# Fitting a nanobody to the strands and loops of a cupin

A surface that mixes greasy side chains, charges and exposed backbone poses a chemical problem: a binder must cover the nonpolar parts without stranding polar groups that were content in water. Our target, a cupin 2 conserved barrel domain-containing protein from an Acidimicrobiaceae bacterium, offers such a surface to a nanobody. Nothing here is measured: structures and outcomes alike come from a model that predicts protein structure.

Target sequence: MVLEPGERSPMHHHEHDYIVVVVEGDHVTVEPLEAGSKSAPVVPGHSVFLRKGGTEVAVNSGAVRYRDVQIELLDS

Starting nanobody: QVQLQESGGGLVQAGGSLRLSCAASGGASGLSLMGWFRQAPGKEREFVAASAWAFGFTYYADSVRGRFTISRDNAKNTVYLEMNSLKPEDTAVYYCAASRFFDFDIERPERWDFWGQGTQVTVSS

Predicted structure:
């Protein structure tokens, strides 16, 4: 996924557990459908394991391009 | 099996401070997320604060933001909750919680894998 500064993803739902690997970016905001927004700094090379079932919009709340690779665990 | 042990609860006067600790054992190095919930008598368990290892992420319920501080000691697999400017409405059983997953939907208790037994915090007026 690639987001320019201030750009928003479509609302999307995760059917499977997944891994996010940050390729570039400095700050991201996530807007879950049923909860308040969450923001965090990000660093290239960071990865995180996320549970399926979330529905959210991602926002590049930073000053540089945000890029990640998302790896879905299809057996999940 | 991951086990969570809370300590540091007690009785304090309004305006006072307490520090809660939660030590994780039994494979705790695989925990991505640790945090605190509380449950007052007659109320549902509510989110207080969370800390994640991966991003330096911290998040607070609006009712405690600016008064409570969550921190971690990764070497000890321990999370702390520093509670300042305590109010009678902060009276509750405080539960430590943890998960192996990072999750943006952290306010929902069902998204958390492991739970402590709770420690009572009582704030007198």
């Amino acid at each position: 996924m690639v987001l320019e500064p201030g750009e928003r993803s479509p609302m999307h739902h995760h059917e499977h557990d997944y891994i996010v690997v940050v390729v570039e970016g400095d700050h991201v905001t996530v807007e879950p459908l049923e909860a308040g927004s969450k923001s965090a700094p990000v660093v290239p090379g960071h990865s995180v394991f996320l549970r399926k079932g979330g529905t959210e919009v991602a926002v590049n709340s930073g000053a540089v391009r945000y890029r990640d690779v998302q790896i879905e665990l299809l057996d999940s | 099996q991951v086990q969570l042990q809370e300590s540091g609860g007690g009785l304090v006067q309004a305006g006072g401070s307490l520090r809660l600790s939660c030590a994780a054992s039994g494979g705790a190095s695989g925990l991505s997320l640790m945090g605190w919930f509380r449950q007052a008598p007659g109320k549902e368990r509510e989110f207080v604060a969370a800390s994640a290892w991966a991003f330096g992420f911290t998040y607070y319920a609006d009712s405690v933001r600016g008064r409570f501080t969550i921190s971690r000691d990764n070497a000890k697999n321990t999370v702390y909750l520093e509670m300042n400017s305590l109010k009678p409405e902060d009276t509750a059983v405080y539960y430590c919680a943890a998960s192996r997953f990072f999750d943006f939907d952290i306010e929902r208790p069902e998204r958390w894998d492991f739970w402590g037994q709770g420690t009572q915090v009582t704030v007198s007026s």

Numbering is sequential along each chain, with no antibody scheme. Every substitution is in the nanobody, and each mutant is built on and compared with the template, the best design so far.

## 1. F102→M and R111→Y

In CDR3, F102 lies against target V48 and L50 and pairs backbones with F49, while R111 grazes target R51 and K52. Which binds more strongly, mutant or template?

The template, by prediction. The mutant cannot be placed reliably. Losing the ring at 102 may loosen the backbone pairing, though R111→Y could also be responsible.

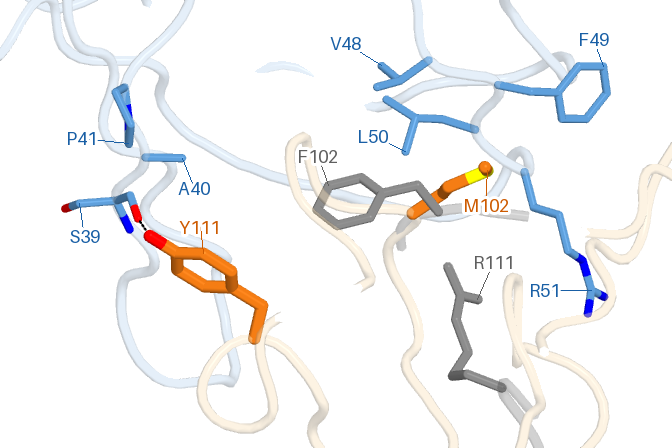
F102→M and R111→Y near target V48, F49, L50 and R51, with old side chains gray, new ones orange and target residues blue. Here and below, any dashes link polar atoms that lie close in one sampled model; some don't hold up in repeat predictions, and the text doesn't count them.

## 2. F104→L and E107→L

F104 covers target V30, K38 and L50 and hydrogen-bonds through its backbone to K38, which also forms a salt bridge with the binder's E107. Does the mutant retain, exceed or fall short of the template's binding?

It is predicted to fall short, with no dependable binding mode. The leucines plausibly cost both aromatic cover and a partner for the lysine's charge.

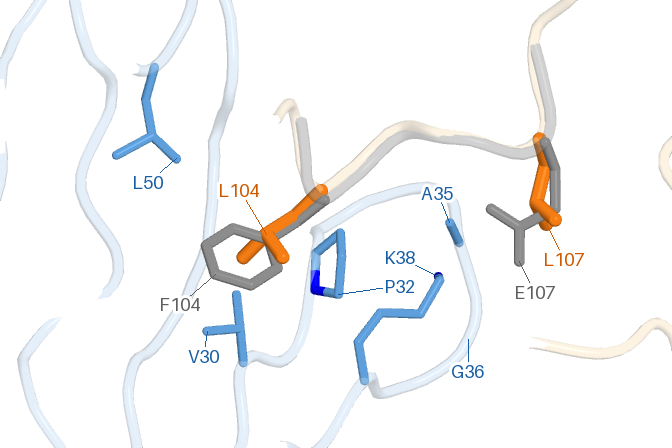
F104→L and E107→L, overlaid on the template's pose, near target V30, K38 and L50.

## 3. A54→S, S99→T and F101→Y

A54, in CDR2, makes a backbone hydrogen bond to target H46. S99 hydrogen-bonds to target R51, and F101 rests against target D17, F49, L50 and R51. Do these substitutions favour binding?

In the model they do, and this becomes the template. S54 only brushes H46, T99 keeps its bond, and Y101 gains one to D17. Offering a hydroxyl to that carboxylate is a likely benefit, though it is not tested alone.

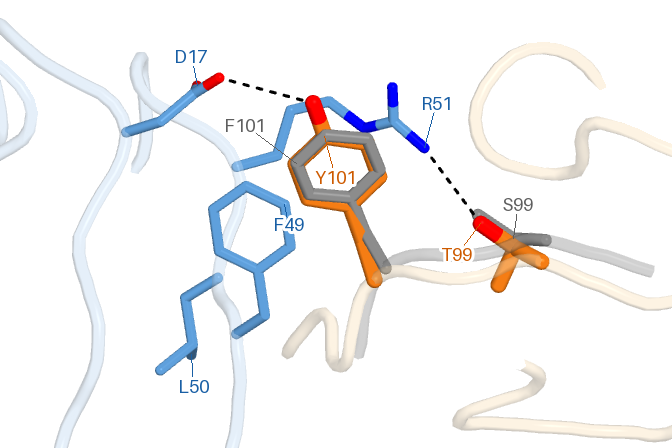
F101→Y and S99→T beside target D17, F49, L50 and R51.

## 4. Y101→E and F102→L

Y101 bonds to target D17, and the rings at 101 and 102 together cover target V48 through R51. Which ranks higher, mutant or template?

The template is predicted to bind far more strongly. The mutant's position is uncertain. Both rings are gone, and glutamate may be repelled by D17.

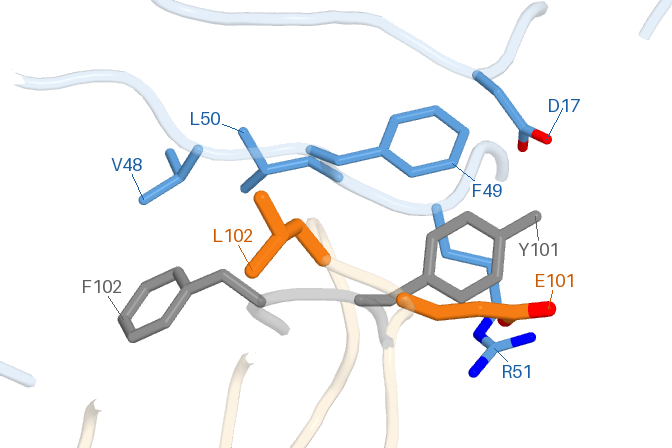
Y101→E and F102→L, overlaid on the template's pose, near target D17 and V48 through R51.

## 5. Y101→D and R111→E

Y101 reaches target D17, while R111 bonds through its backbone to target R51, bringing like charges close. Does the mutant match the template?

It falls far short in the prediction, and no convincing complex emerges. Any relief of repulsion near R51 is apparently outweighed, perhaps by trading a ring for an acid beside D17.

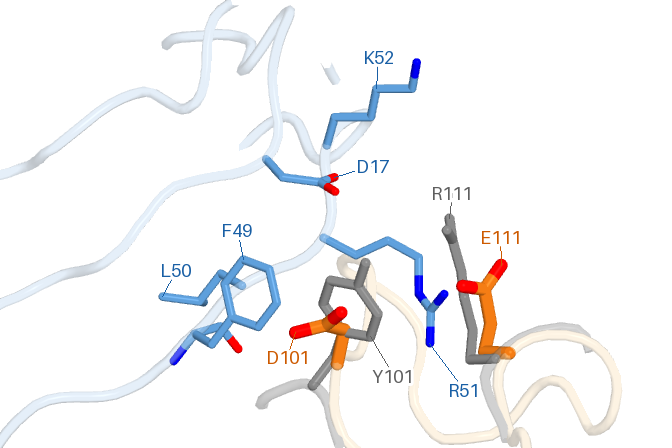
Y101→D and R111→E, overlaid on the template's pose, near target D17, R51 and K52.

## 6. F104→W and D105→Y

F104 now contacts target V30, L50 and E56, keeping its backbone bond to K38. D105 just skims target A35. Does this pair help or hurt binding?

It helps greatly in the model, and we carry it forward. W104 lies against V30, K38 and L50. Y105 spreads over target P32, L33, A35 and G54 and hydrogen-bonds to the backbones of L33 and T55. Tyrosine probably suits this patch by covering small nonpolar residues while satisfying backbone, although tryptophan may share the credit.

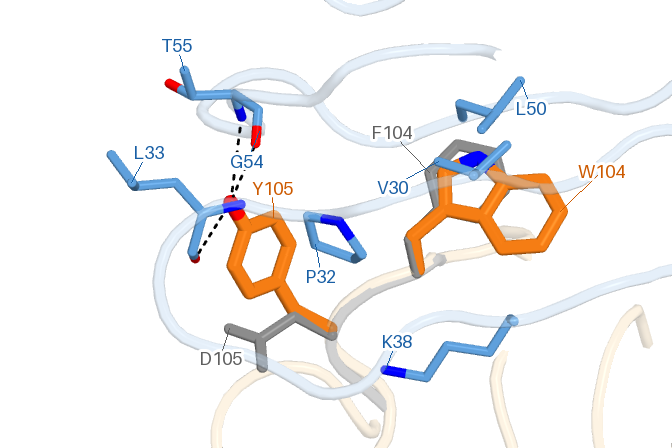
F104→W and D105→Y among target V30, P32, L33, K38, L50, G54 and T55.

## 7. F57→D and Y101→H

F57 leans on target K38 and A40, and Y101 both touches and bonds to target D17. Which design binds more tightly?

The template, by a wide predicted margin. D57 keeps only A40. H101 still bonds to D17 and touches F49 through R51, so keeping that bond is not enough. The smaller ring or the new charge at 57 may be costly.

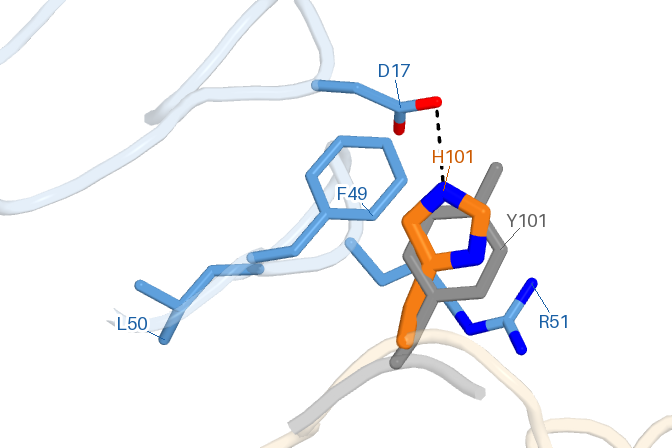
Y101→H beside target D17, F49, L50 and R51.

## 8. Y101→F and R111→Q

Y101 offers its hydroxyl to target D17, and R111 bonds through its backbone to target R51. Is the template's binding retained?

No, predicted binding falls far short. Q111 preserves the backbone bond, but F101 loses the D17 bond and the L50 contact. This suggests the hydroxyl matters, without clearing Q111.

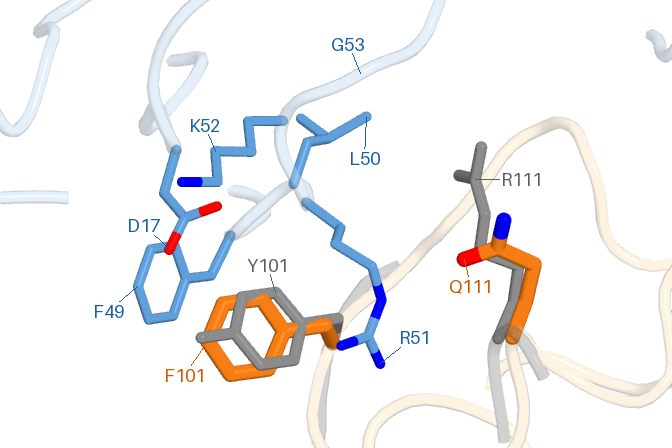
Y101→F and R111→Q near target D17, F49, R51 and K52.

## 9. Y105→Q and E107→N

Y105 covers the patch around target P32. E107 pairs with target K38 and bonds to the backbone of G36. Do amides here favour binding?

They are predicted to disfavour it sharply. Q105 only grazes target G53 and G54, and N107 keeps a hydrogen bond to K38 without the charge pairing. Both losses probably count.

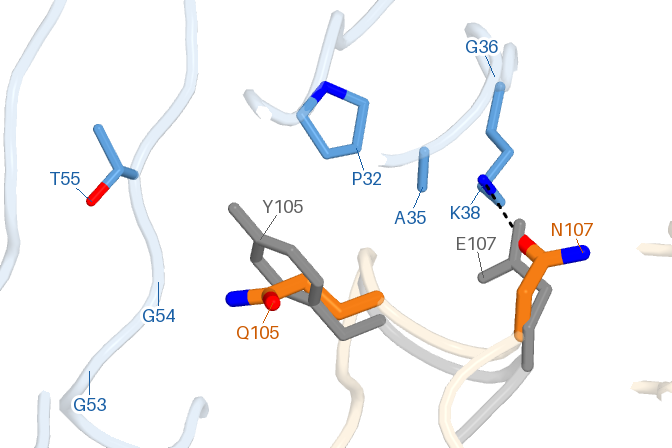
Y105→Q and E107→N near target P32, G36, K38, G53 and G54.

## 10. S54→V and F57→V

S54 hardly reaches target H46, while F57 sits against target K38 and A40. How does the mutant rank against the template?

It appears stronger in the model and takes over as template. V54 restores the backbone bond to H46 and nestles against H46 and V48. V57 meets target P41, and the binder's Y59 gains a bond to the backbone of target S39. Compact nonpolar side chains may seat CDR2 more snugly.

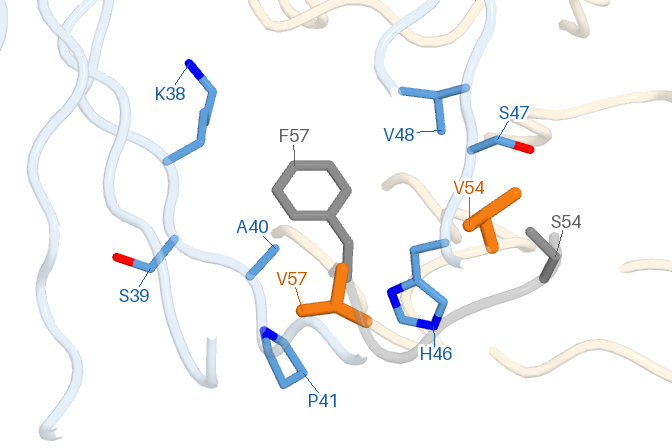
S54→V and F57→V near target K38, A40, P41, H46 and V48.

## 11. T99→I, I106→V and D113→T

T99 hydrogen-bonds to target R51, D113 forms a salt bridge with it, and I106 touches target K38. Does the mutant exceed the template or fall short?

Its computed binding falls short. V106 still touches K38, but I99 has no lasting contact and T113 scarcely reaches R51. Depriving that arginine of polar partners is the likely cost.

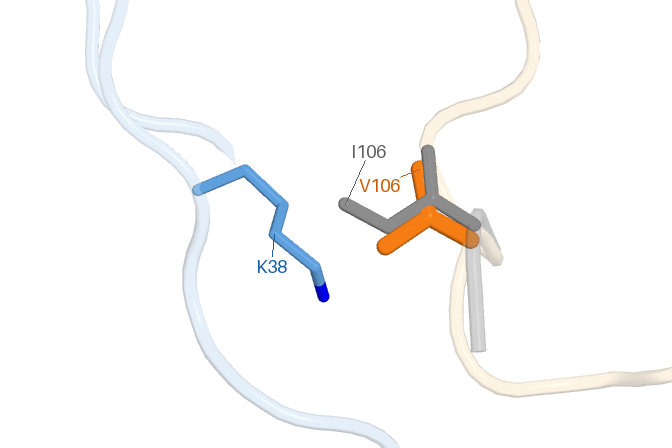
I106→V beside target K38.

## 12. R100→N and E107→D

R100 brushes target F49, and E107 pairs with target K38. Do shorter side chains favour binding?

The prediction says they disfavour it. N100 still brushes F49, but D107 loses hold of K38, and W104's backbone bond to that lysine disappears. Aspartate may pair less dependably because of its shorter reach.

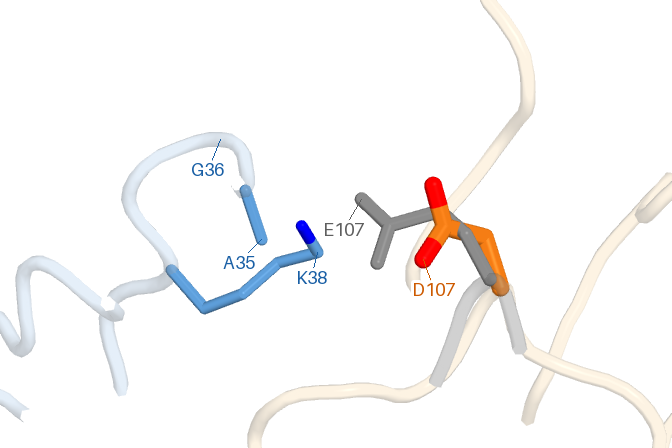
E107→D near target A35, G36 and K38.

## 13. I106→Y and E107→D

I106 rests against target K38, and E107 complements its charge. Which design holds the target better?

The model prefers the template. Y106 touches K38, and this time D107 does form the salt bridge, so aspartate can reach. The binder's Y59 loses K38 while W104 gains other neighbours, and these contacts do not clearly explain the decline.

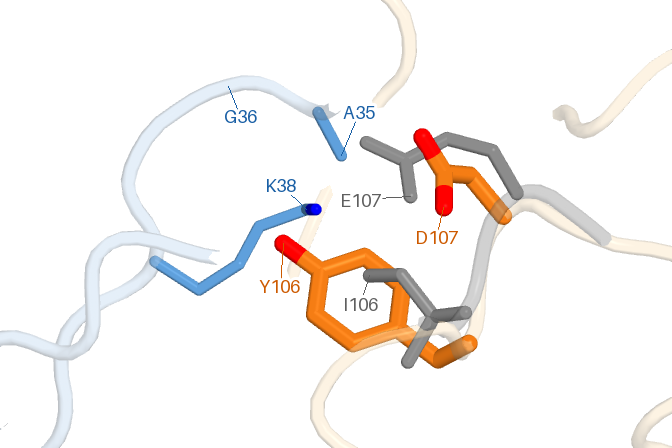
I106→Y and E107→D near target A35, G36 and K38.

## 14. V54→T, Y105→N and D113→E

V54 contacts target H46 and V48, Y105 covers the target's P32 patch, and D113 pairs with target R51. Does binding hold up?

It is expected to fall short. T54 stays in contact but loses the backbone bond, N105 only skims the patch, and E113 loses the salt bridge. Any of these could contribute, and charge alone seems insufficient at 113.

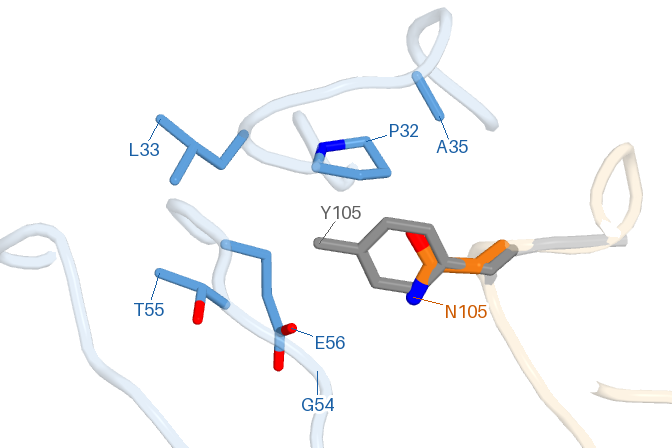
Y105→N near target P32, L33, A35, G54 and T55.

## 15. Y101→D, F102→Y and E107→G

Y101 bonds to target D17, F102 lies against target V48 and pairs backbones with F49, and E107 bridges to target K38. Is binding helped or hindered?

It is heavily hindered in the prediction, with no trustworthy placement. An acid beside D17 and the removal of K38's partner are both suspects, leaving tyrosine at 102 unresolved.

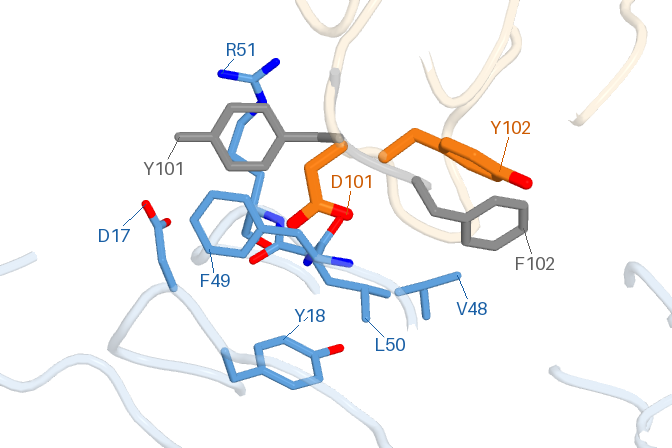
Y101→D and F102→Y, overlaid on the template's pose, near target D17, V48, F49 and R51.

## 16. S32→D

S32, in CDR1, makes no persistent contact with the target. Which binds more strongly, mutant or template?

The mutant is predicted to, and it becomes the template. D32 merely grazes target V48, so the contacts do not explain the gain.

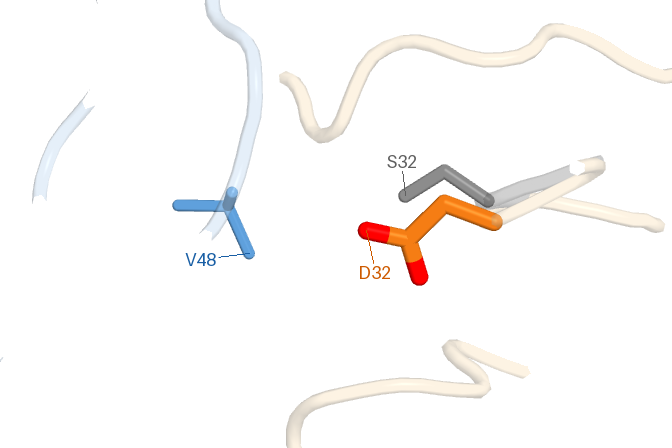
S32→D near target V48.

## What this target wants

The best design is mutant 16, predicted to bind far better than the start, with a confidently modelled interface. It carries S32→D, A54→V, F57→V, S99→T, F101→Y, F104→W and D105→Y.

Final nanobody: QVQLQESGGGLVQAGGSLRLSCAASGGASGLDLMGWFRQAPGKEREFVAASAWVFGVTYYADSVRGRFTISRDNAKNTVYLEMNSLKPEDTAVYYCAATRYFDWYIERPERWDFWGQGTQVTVSS

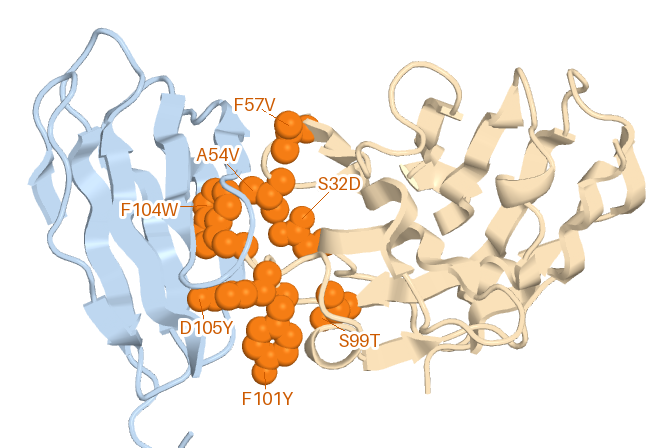
The final complex, with the target pale blue, the binder pale orange and side chains that differ from the start as orange spheres.

The predictions favour an aromatic CDR3: Y101 bonding to target D17, F102 pairing backbones with target F49, W104 over target V30 and K38, and Y105 covering the target's P32 patch while bonding to its backbone. They also favour polar partners for the target's positive charges, with E107 for K38, and T99 and D113 for R51. In CDR2, valines at 54 and 57 suit the surface around target H46, V48 and P41. Aspartate at 32 helps for reasons that remain unclear.

The predictions discourage acids at 101, amides at 105, stripping out the CDR3 rings, and changing the charge or length of the acids at 107 and 113. Most substitutions were tried in combination, so these position-by-position preferences remain inferences.